The target is protein-ribulosamine 3-kinase, chloroplastic, from Mesangiospermae.

Target sequence: MLLLSSLKQTGVLDLRCLKGRLLVLRLCMKPKPSVSPSHTKQVGALPTGGSYIIMEFIDFGSRGSQAELGRKLAEMHKAGKSSKGFGFEVDNTIGSTPQINTWSSDWIEFYGEKRLGYQLKLLRDQYGDTAIYQKGYTLIQNMASLFENVVIEPCLLHGDLWSGNIAYDKNSEPVILDPACYYGHNEAEFGMSWCAGFGESFYNAYFKVMPKEEGFEKRRDLYLLYHYLNHYNLFGSGYRSSAMSIIDGYLRMLKA

Starting binder, the first template: GKPKKNVPIPPIPVKVMIKGRPVNLLILIVLEIDMDSPETDEELYQRAVRIAYELADEYARQRQ

Here is the predicted structure of the unmutated complex.
Amino acid sequence: MLLLSSLKQTGVLDLRCLKGRLLVLRLCMKPKPSVSPSHTKQVGALPTGGSYIIMEFIDFGSRGSQAELGRKLAEMHKAGKSSKGFGFEVDNTIGSTPQINTWSSDWIEFYGEKRLGYQLKLLRDQYGDTAIYQKGYTLIQNMASLFENVVIEPCLLHGDLWSGNIAYDKNSEPVILDPACYYGHNEAEFGMSWCAGFGESFYNAYFKVMPKEEGFEKRRDLYLLYHYLNHYNLFGSGYRSSAMSIIDGYLRMLKA
Amino acid sequence: GKPKKNVPIPPIPVKVMIKGRPVNLLILIVLEIDMDSPETDEELYQRAVRIAYELADEYARQRQ
Repeated sequence: MLLLSSLKQTGVLDLRCLKGRLLVLRLCMKPKPSVSPSHTKQVGALPTGGSYIIMEFIDFGSRGSQAELGRKLAEMHKAGKSSKGFGFEVDNTIGSTPQINTWSSDWIEFYGEKRLGYQLKLLRDQYGDTAIYQKGYTLIQNMASLFENVVIEPCLLHGDLWSGNIAYDKNSEPVILDPACYYGHNEAEFGMSWCAGFGESFYNAYFKVMPKEEGFEKRRDLYLLYHYLNHYNLFGSGYRSSAMSIIDGYLRMLKA
Repeated sequence: GKPKKNVPIPPIPVKVMIKGRPVNLLILIVLEIDMDSPETDEELYQRAVRIAYELADEYARQRQ
């Protein structure tokens, strides 16, 4: 009961609890009063075994300002605080992969164990990929120096921010959809940037509100890595080379 | 019996026409396959994409 209720809230309604304060971007796909979009329109069994879900979603508009998106996202990160550290009230999912959100006060430990490490275990168990597992754990054990001289505060993240989860309403206000929410390092929000379509105007507006920290560019690939590992887990070897290239690059840089 | 496993496929977006208007669908597929299936992930994905388009066409046809 509790997990089911939290899953629905996490998938649709997490930022509703912020109740529109602080110019926070809407996470929920709540309909206009005259229109009620359903997440699920049809479910069924496949003749060959398995199942499907068909959902309709309302694309209110395709036009909007990347600068406005960047500003509002930064305002969400700045305003979304946690007294419990890094994590979330419940475990959720990213795609169909479990996302473990047990609270921790140490970002490097949390990211290493609950994000990178979890995905690496799944790759070992599902694909027998001991090479990526061993190299990935070596990276985890040596990555702390990437965070030197950075103060890391928990920020409320969307957690799965790519172009398919970004829309604009009829007033051209940005809306972000289908979150995998948790409180983390704000830079982790950009882990799907390879398919998010963020340009210079987005980043300029974002960093005006949430200033860029030293080493941001060095850490960028580390945050892409979680998502490449998850894509490898879900979708197979087409994503392995991207994940391994990141790991190998860091191992060379860190001389590990 | 033969052991089975469920393979969730990435959500597949499909645009269809219903009553002359474009409708955006997101189709989530879970394939059930034999645990020892020789199919690659790419083969599974391509099969799911074909299934998704067939589901989308039927969904739209039913709602004309």

Every structure and every binding outcome below is computed; none of it has been measured in a laboratory.

### Mutant 1: I27Y

Position 27 lies in the binder's strand 3, where I27 rests against the target's I54. If we introduce I27Y, should we expect the binder to improve?

Result: No, a decline is predicted. The model no longer finds a placement it trusts. Tyrosine is larger than isoleucine and carries a polar hydroxyl, which may suit this small greasy contact poorly. The template stays unchanged.

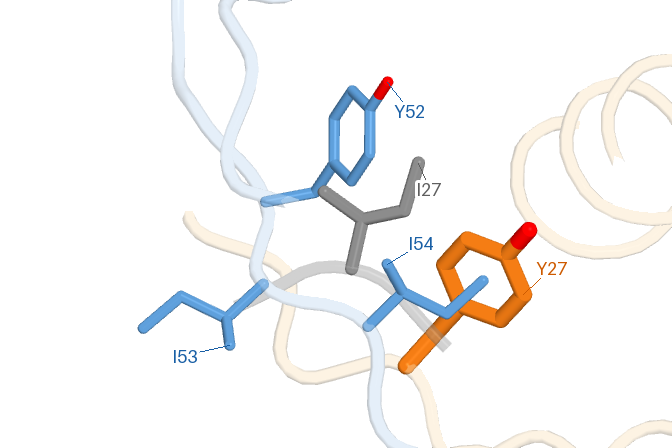
Close-up of I27Y near the target's Y52, I53 and I54, with the old side chain gray, the new one orange and the target's residues blue. The close-ups each come from a single predicted structure, whose polar contacts are dashed; only those that persist from model to model count as bonds in the text.

### Mutant 2: I51V/Y59W

Both residues sit in the binder's helix 1. I51 only grazes the target's L46, while Y59 lies against K41, Q42, I54 and E56 and also H-bonds to E56. Can you tell whether the I51V/Y59W binder becomes less sticky toward the target?

Result: Yes, less sticky, by prediction. No reliable pose remains. Tryptophan keeps an aromatic ring but lacks tyrosine's hydroxyl, so losing the bond to E56 is a possible cause; the pair cannot show which substitution matters. The template stays.

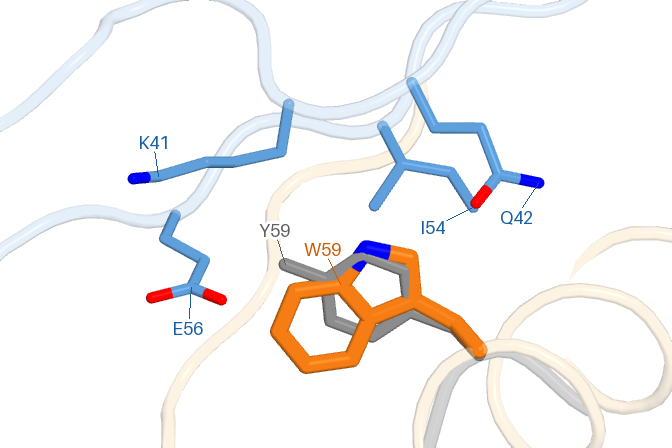
Close-up of Y59W, laid onto the earlier design's pose, near the target's K41, Q42, I54 and E56.

### Mutant 3: V23K/E32N

These substitutions fall in strand 3 of the binder. V23 touches the target's E56, and E32 touches its G49. Lysine would put a positive charge near an acid. I'm planning to introduce V23K/E32N; what happens to binding?

Result: Binding is predicted to decrease, and the interface loses its confident placement. Any attraction between K23 and E56 evidently does not rescue the pair, perhaps because a greasy contact is given up. Which substitution does the harm is unresolved. Neither is kept.

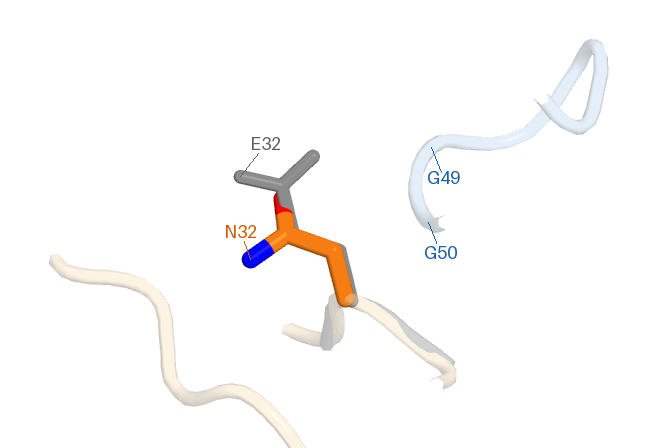
Close-up of E32N, laid onto the earlier design's pose, near the target's G49 and G50.

### Mutant 4: E32D

Here position 32 changes alone. E32 rests on the target's G49, and aspartate keeps the negative charge on a shorter side chain. Is it true, as a colleague thinks, that the E32D binder binds the target more poorly than the template?

Result: No, binding is predicted to be comparable. D32 touches both G49 and G50, and its side chain H-bonds to the backbone of G50. The contacts do not explain why this extra bond brings no gain. The template stays.

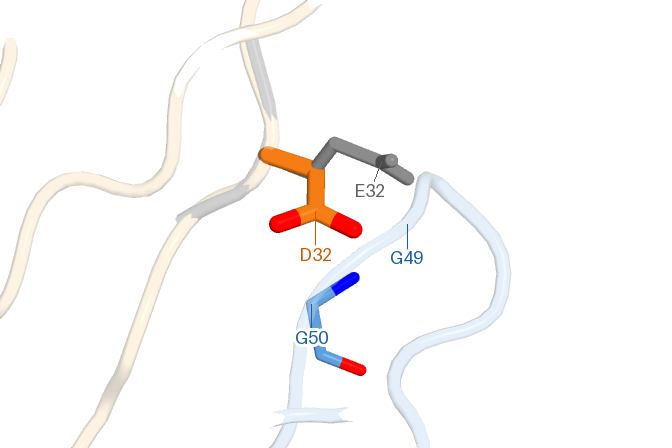
Close-up of E32D near the target's G49 and G50, with the old binder laid onto the new pose.

### Mutant 5: L26F/I29L

Both positions are in the binder's strand 3. L26 shares a backbone-to-backbone H-bond with the target's M55 and lies against F57; I29 has only slight contact with L46, S51 and Y52. I wonder whether L26F/I29L makes this a weaker binder of the target?

Result: Not weaker, just equivalent, as modelled. F26 keeps both old contacts and adds W162, S163 and G164, as a larger aromatic side chain plausibly can. L29 now rests on Y52. The wider contact brings no predicted advantage in this pair, and the template stays.

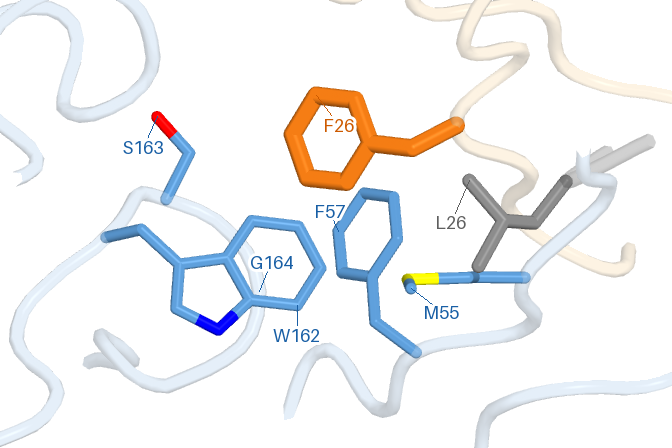
Close-up of L26F near the target's M55, F57, W162, S163 and G164.

### Mutant 6: L26E/Q62Y

Position 26 returns, still leucine in the template, with its backbone bond to the target's M55 and its contact with F57. Q62, in the binder's helix 1, has a glancing contact with the target's Q42. If we introduce L26E/Q62Y, should we expect improvement?

Result: No, a decline is expected. The predicted pose falls apart. A charged glutamate beside aromatic F57 is a likely liability, though Q62Y may contribute. The template stays.

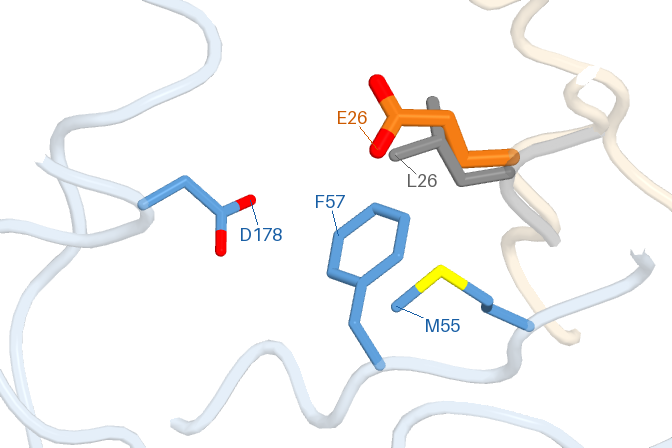
Close-up of L26E, laid onto the earlier design's pose, near the target's M55, F57 and D178.

### Mutant 7: M35E/P38D

M35 and P38 lie in a binder loop, and neither has a steady contact with the target. Both substitutions add negative charge. Does the M35E/P38D binder become less sticky toward the target?

Result: No, it is predicted to be equally sticky. E35 and D38 also lack steady contact, which probably explains the indifference. The template stays.

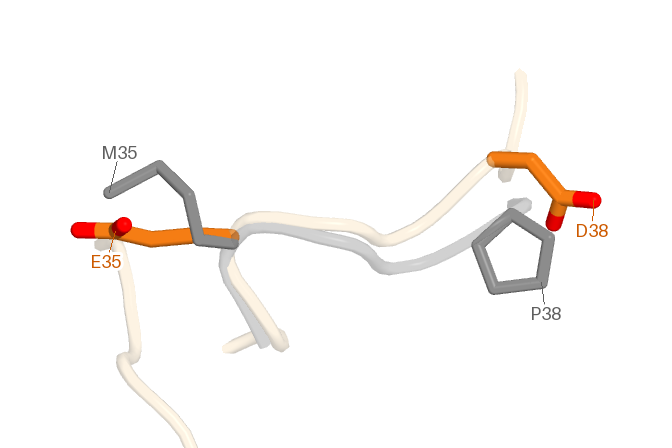
Close-up of M35E and P38D, with the old binder laid onto the new pose and no target residue close enough to be drawn.

### Mutant 8: V30L

V30, in the binder's strand 3, shares a backbone-to-backbone H-bond with the target's S51. Leucine is slightly larger and just as greasy. I'm planning to introduce V30L; what happens to binding?

Result: Binding is predicted to stay put. L30 keeps the bond to S51 and reaches the target's G238, but the extra contact is apparently worth little. The template stays.

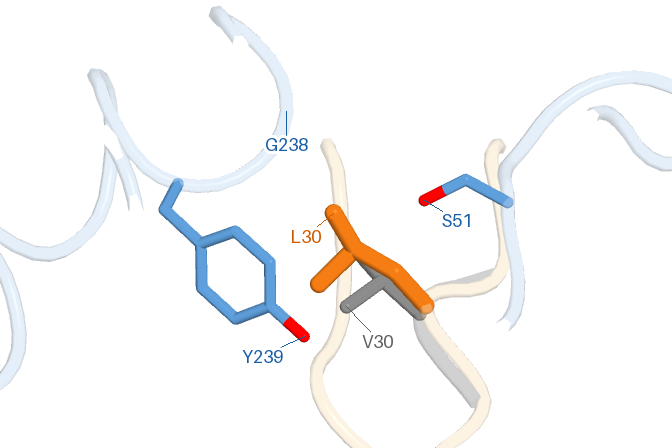
Close-up of V30L near the target's S51, G238 and Y239, with the old binder laid onto the new pose.

### Mutant 9: L28A/Y59V

L28, in strand 3, shares a backbone-to-backbone H-bond with the target's I53. Y59, in helix 1, touches K41, Q42, I54 and E56 and H-bonds to E56. Both replacements are smaller. Is a colleague right that L28A/Y59V binds the target more poorly than the template?

Result: Yes, the colleague's view matches the prediction. No dependable pose survives. Valine has neither tyrosine's ring nor its hydroxyl, and alanine offers little greasy surface; either loss could be responsible. The template stays.

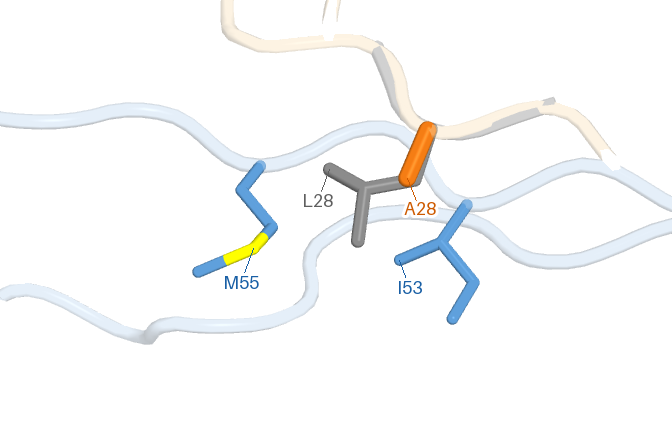
Close-up of L28A, laid onto the earlier design's pose, near the target's I53 and M55.

### Mutant 10: L26F/L28F

Two leucines in the binder's strand 3 become phenylalanine. L26 bonds through its backbone to the target's M55 and touches F57; L28 bonds likewise to I53. Might L26F/L28F make this a weaker binder of the target?

Result: Not weaker; plainly stronger, by prediction. Both backbone bonds persist. F26 adds contacts with W162, S163 and G164, while F28 lies against I53, M55, W162 and C195. The unchanged V30 also gains contact with G238. Two aromatic rings probably cover this greasy, aromatic patch better, though the pair does not divide the credit. Both substitutions enter the template.

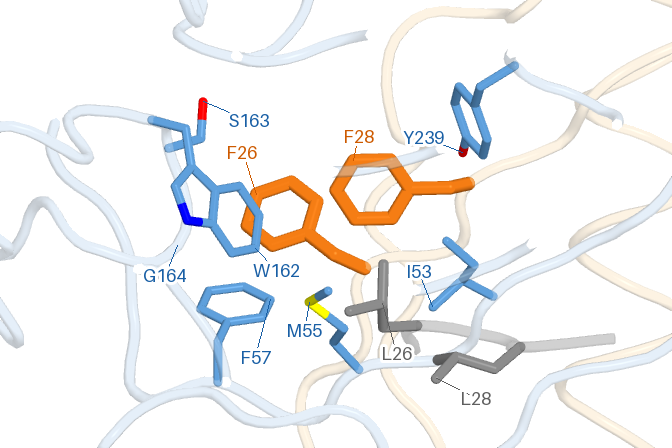
Close-up of L26F and L28F near the target's I53, M55, F57, W162, S163, G164 and Y239.

### Mutant 11: F26L/F28I

Now F26 and F28, with the contacts just described, give way to aliphatic side chains. Position 26 returns to leucine, but 28 becomes isoleucine, which is new there. If we introduce F26L/F28I, should we expect the binder to improve?

Result: No, expect a large decline, according to the model. The pose is no longer trustworthy. Losing both aromatic rings is the likely reason, but the two positions are not separated. The template keeps F26 and F28.

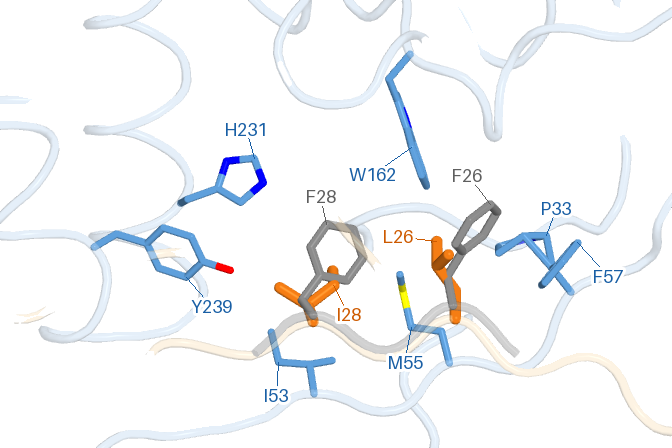
Close-up of F26L and F28I near the target's I53, M55, F57, W162 and Y239.

### Mutant 12: I29T

I29, in the binder's strand 3, makes only light contact with the target's L46, S51 and Y52. Threonine is smaller and more polar. Does the I29T binder become less sticky toward the target?

Result: No, it is predicted to become plainly stickier. T29 still brushes S51 and Y52 but not L46. The contacts do not explain the gain; a polar side chain may simply suit this loosely held position. I29T joins the template.

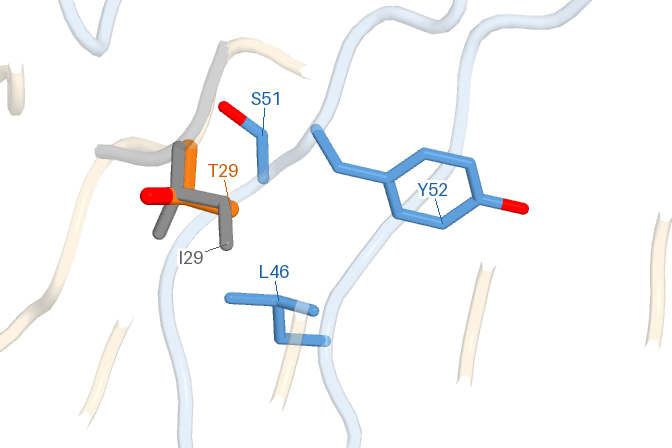
Close-up of I29T near the target's L46, S51 and Y52.

### Mutant 13: N6D/E32T

N6, in the binder's strand 1, touches the target's G238, and its backbone H-bonds to S241. E32, in strand 3, touches G49. I'm planning to introduce N6D/E32T; what happens to binding?

Result: Binding is predicted to increase plainly. D6 keeps the same contacts. T32 still touches G49, now shares a backbone-to-backbone H-bond with it, and bonds through its side chain to the backbone of G50. Small, polar threonine may suit these glycines, but the pair leaves the credit shared. Both substitutions enter the template.

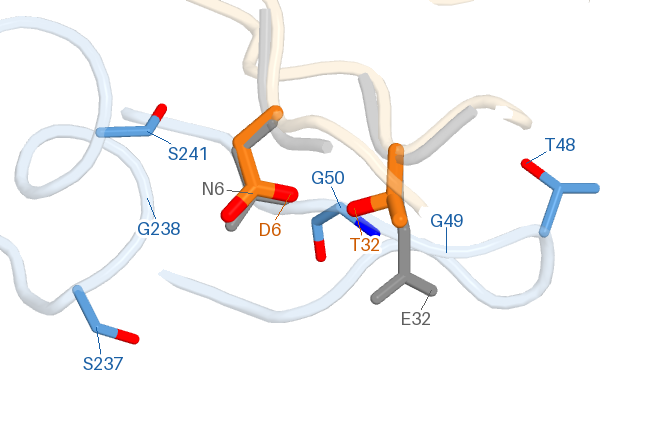
Close-up of N6D and E32T near the target's T48, G49, G50, S237, G238 and S241.

### Mutant 14: D6L/L25I

D6 touches the target's G238 and H-bonds through its backbone to S241. L25, in the binder's strand 3, touches I54 and E56. Is it true, as a colleague thinks, that D6L/L25I binds the target more poorly than the template?

Result: Yes, the model agrees, and the predicted loss is large. The pose loses all confidence. D6L swaps a charged side chain for a greasy one, while L25I changes only shape, so D6L is the more drastic swap; the pair cannot prove it the culprit. The template stays.

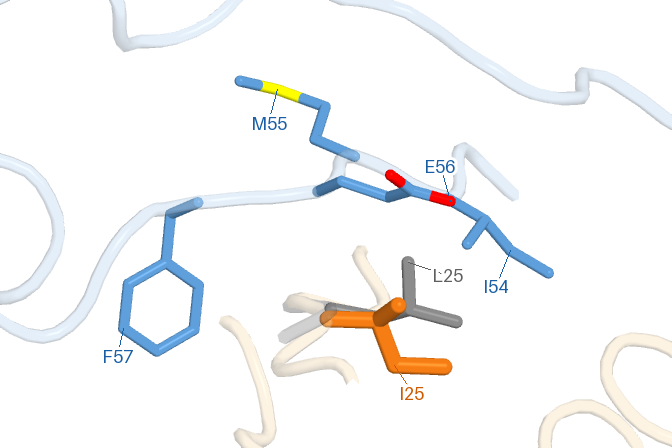
Close-up of L25I near the target's I54, M55, E56 and F57.

### Mutant 15: P10E/F26Y

P10, in a binder loop, has slight contact with the target's W194. F26 bonds through its backbone to M55 and touches F57, W162, S163 and G164. Tyrosine adds only a hydroxyl to that ring. Could P10E/F26Y make this a weaker binder of the target?

Result: Yes, a weaker binder is predicted. Positions 10 and 26 keep their listed contacts, but the binder's N24 loses its contact with the target's D59. A polar hydroxyl or a new charge near aromatic residues may be unwelcome; the contacts do not settle which. The template stays.

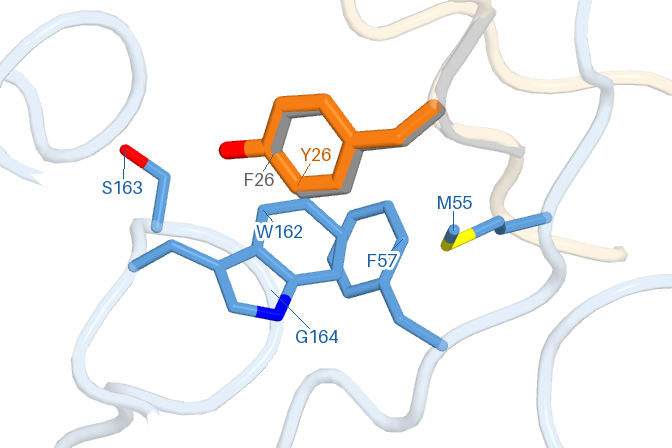
Close-up of F26Y near the target's M55, F57, W162, S163 and G164.

### Mutant 16: I27L/L31I

Both substitutions exchange leucine and isoleucine in the binder's strand 3. I27 rests on the target's I54, and L31 lightly meets L46 and G49. If we introduce I27L/L31I, should we expect improvement?

Result: No, expect a decline, by prediction. Both new residues keep the old contacts, yet N24 again loses D59. Size and greasiness hardly change, so side-chain shape may matter, but the contacts leave this open. The template stays.

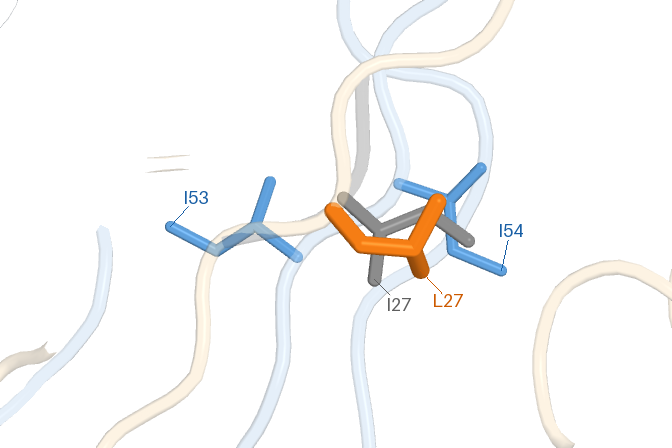
Close-up of I27L near the target's I53 and I54.

### The final design

The best design is the template after mutant 13, carrying N6D, L26F, L28F, I29T and E32T. It is predicted to bind far more strongly than the starting binder.

Final binder: GKPKKDVPIPPIPVKVMIKGRPVNLFIFTVLTIDMDSPETDEELYQRAVRIAYELADEYARQRQ

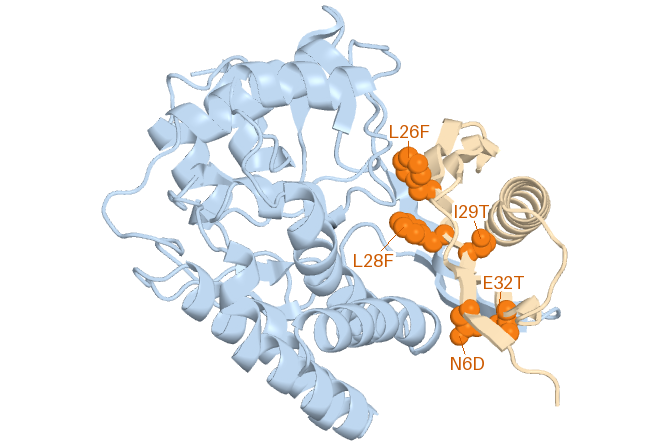
The whole final complex, with the target pale blue, the binder pale orange and the side chains that differ from the start shown as orange spheres.

### What this target wants from a binder

The predictions favor a binder whose strand 3 pairs with the target's stretch from G49 to F57. Binder positions 24, 26, 28, 30 and 32 carry the backbone bonds, and their side chains refine the fit.

Positions 26 and 28 favor phenylalanine together, near W162 and its neighbors. Avoid charge at 26 and a shrunken side chain at 28, though these warnings come from paired substitutions. Even tyrosine at 26 appears in a weaker pair.

Position 27 favors isoleucine: tyrosine fails alone, and leucine fails in a pair. Greasy residues at 23 and 25 are also worth keeping, with the same doubt about pairs. Position 30 accepts valine or leucine.

At 29, threonine is the clearest single gain, though its contacts do not say why. At 32, threonine belongs to a successful pair, whereas aspartate alone changes nothing. Aspartate at 6 shares that success, and leucine there falls in a failed pair.

In helix 1, tyrosine at 59 combines a ring with an H-bond to E56; both pairs that replace it decline. Loop positions 35 and 38 seem free to vary, so effort is better spent on strand 3.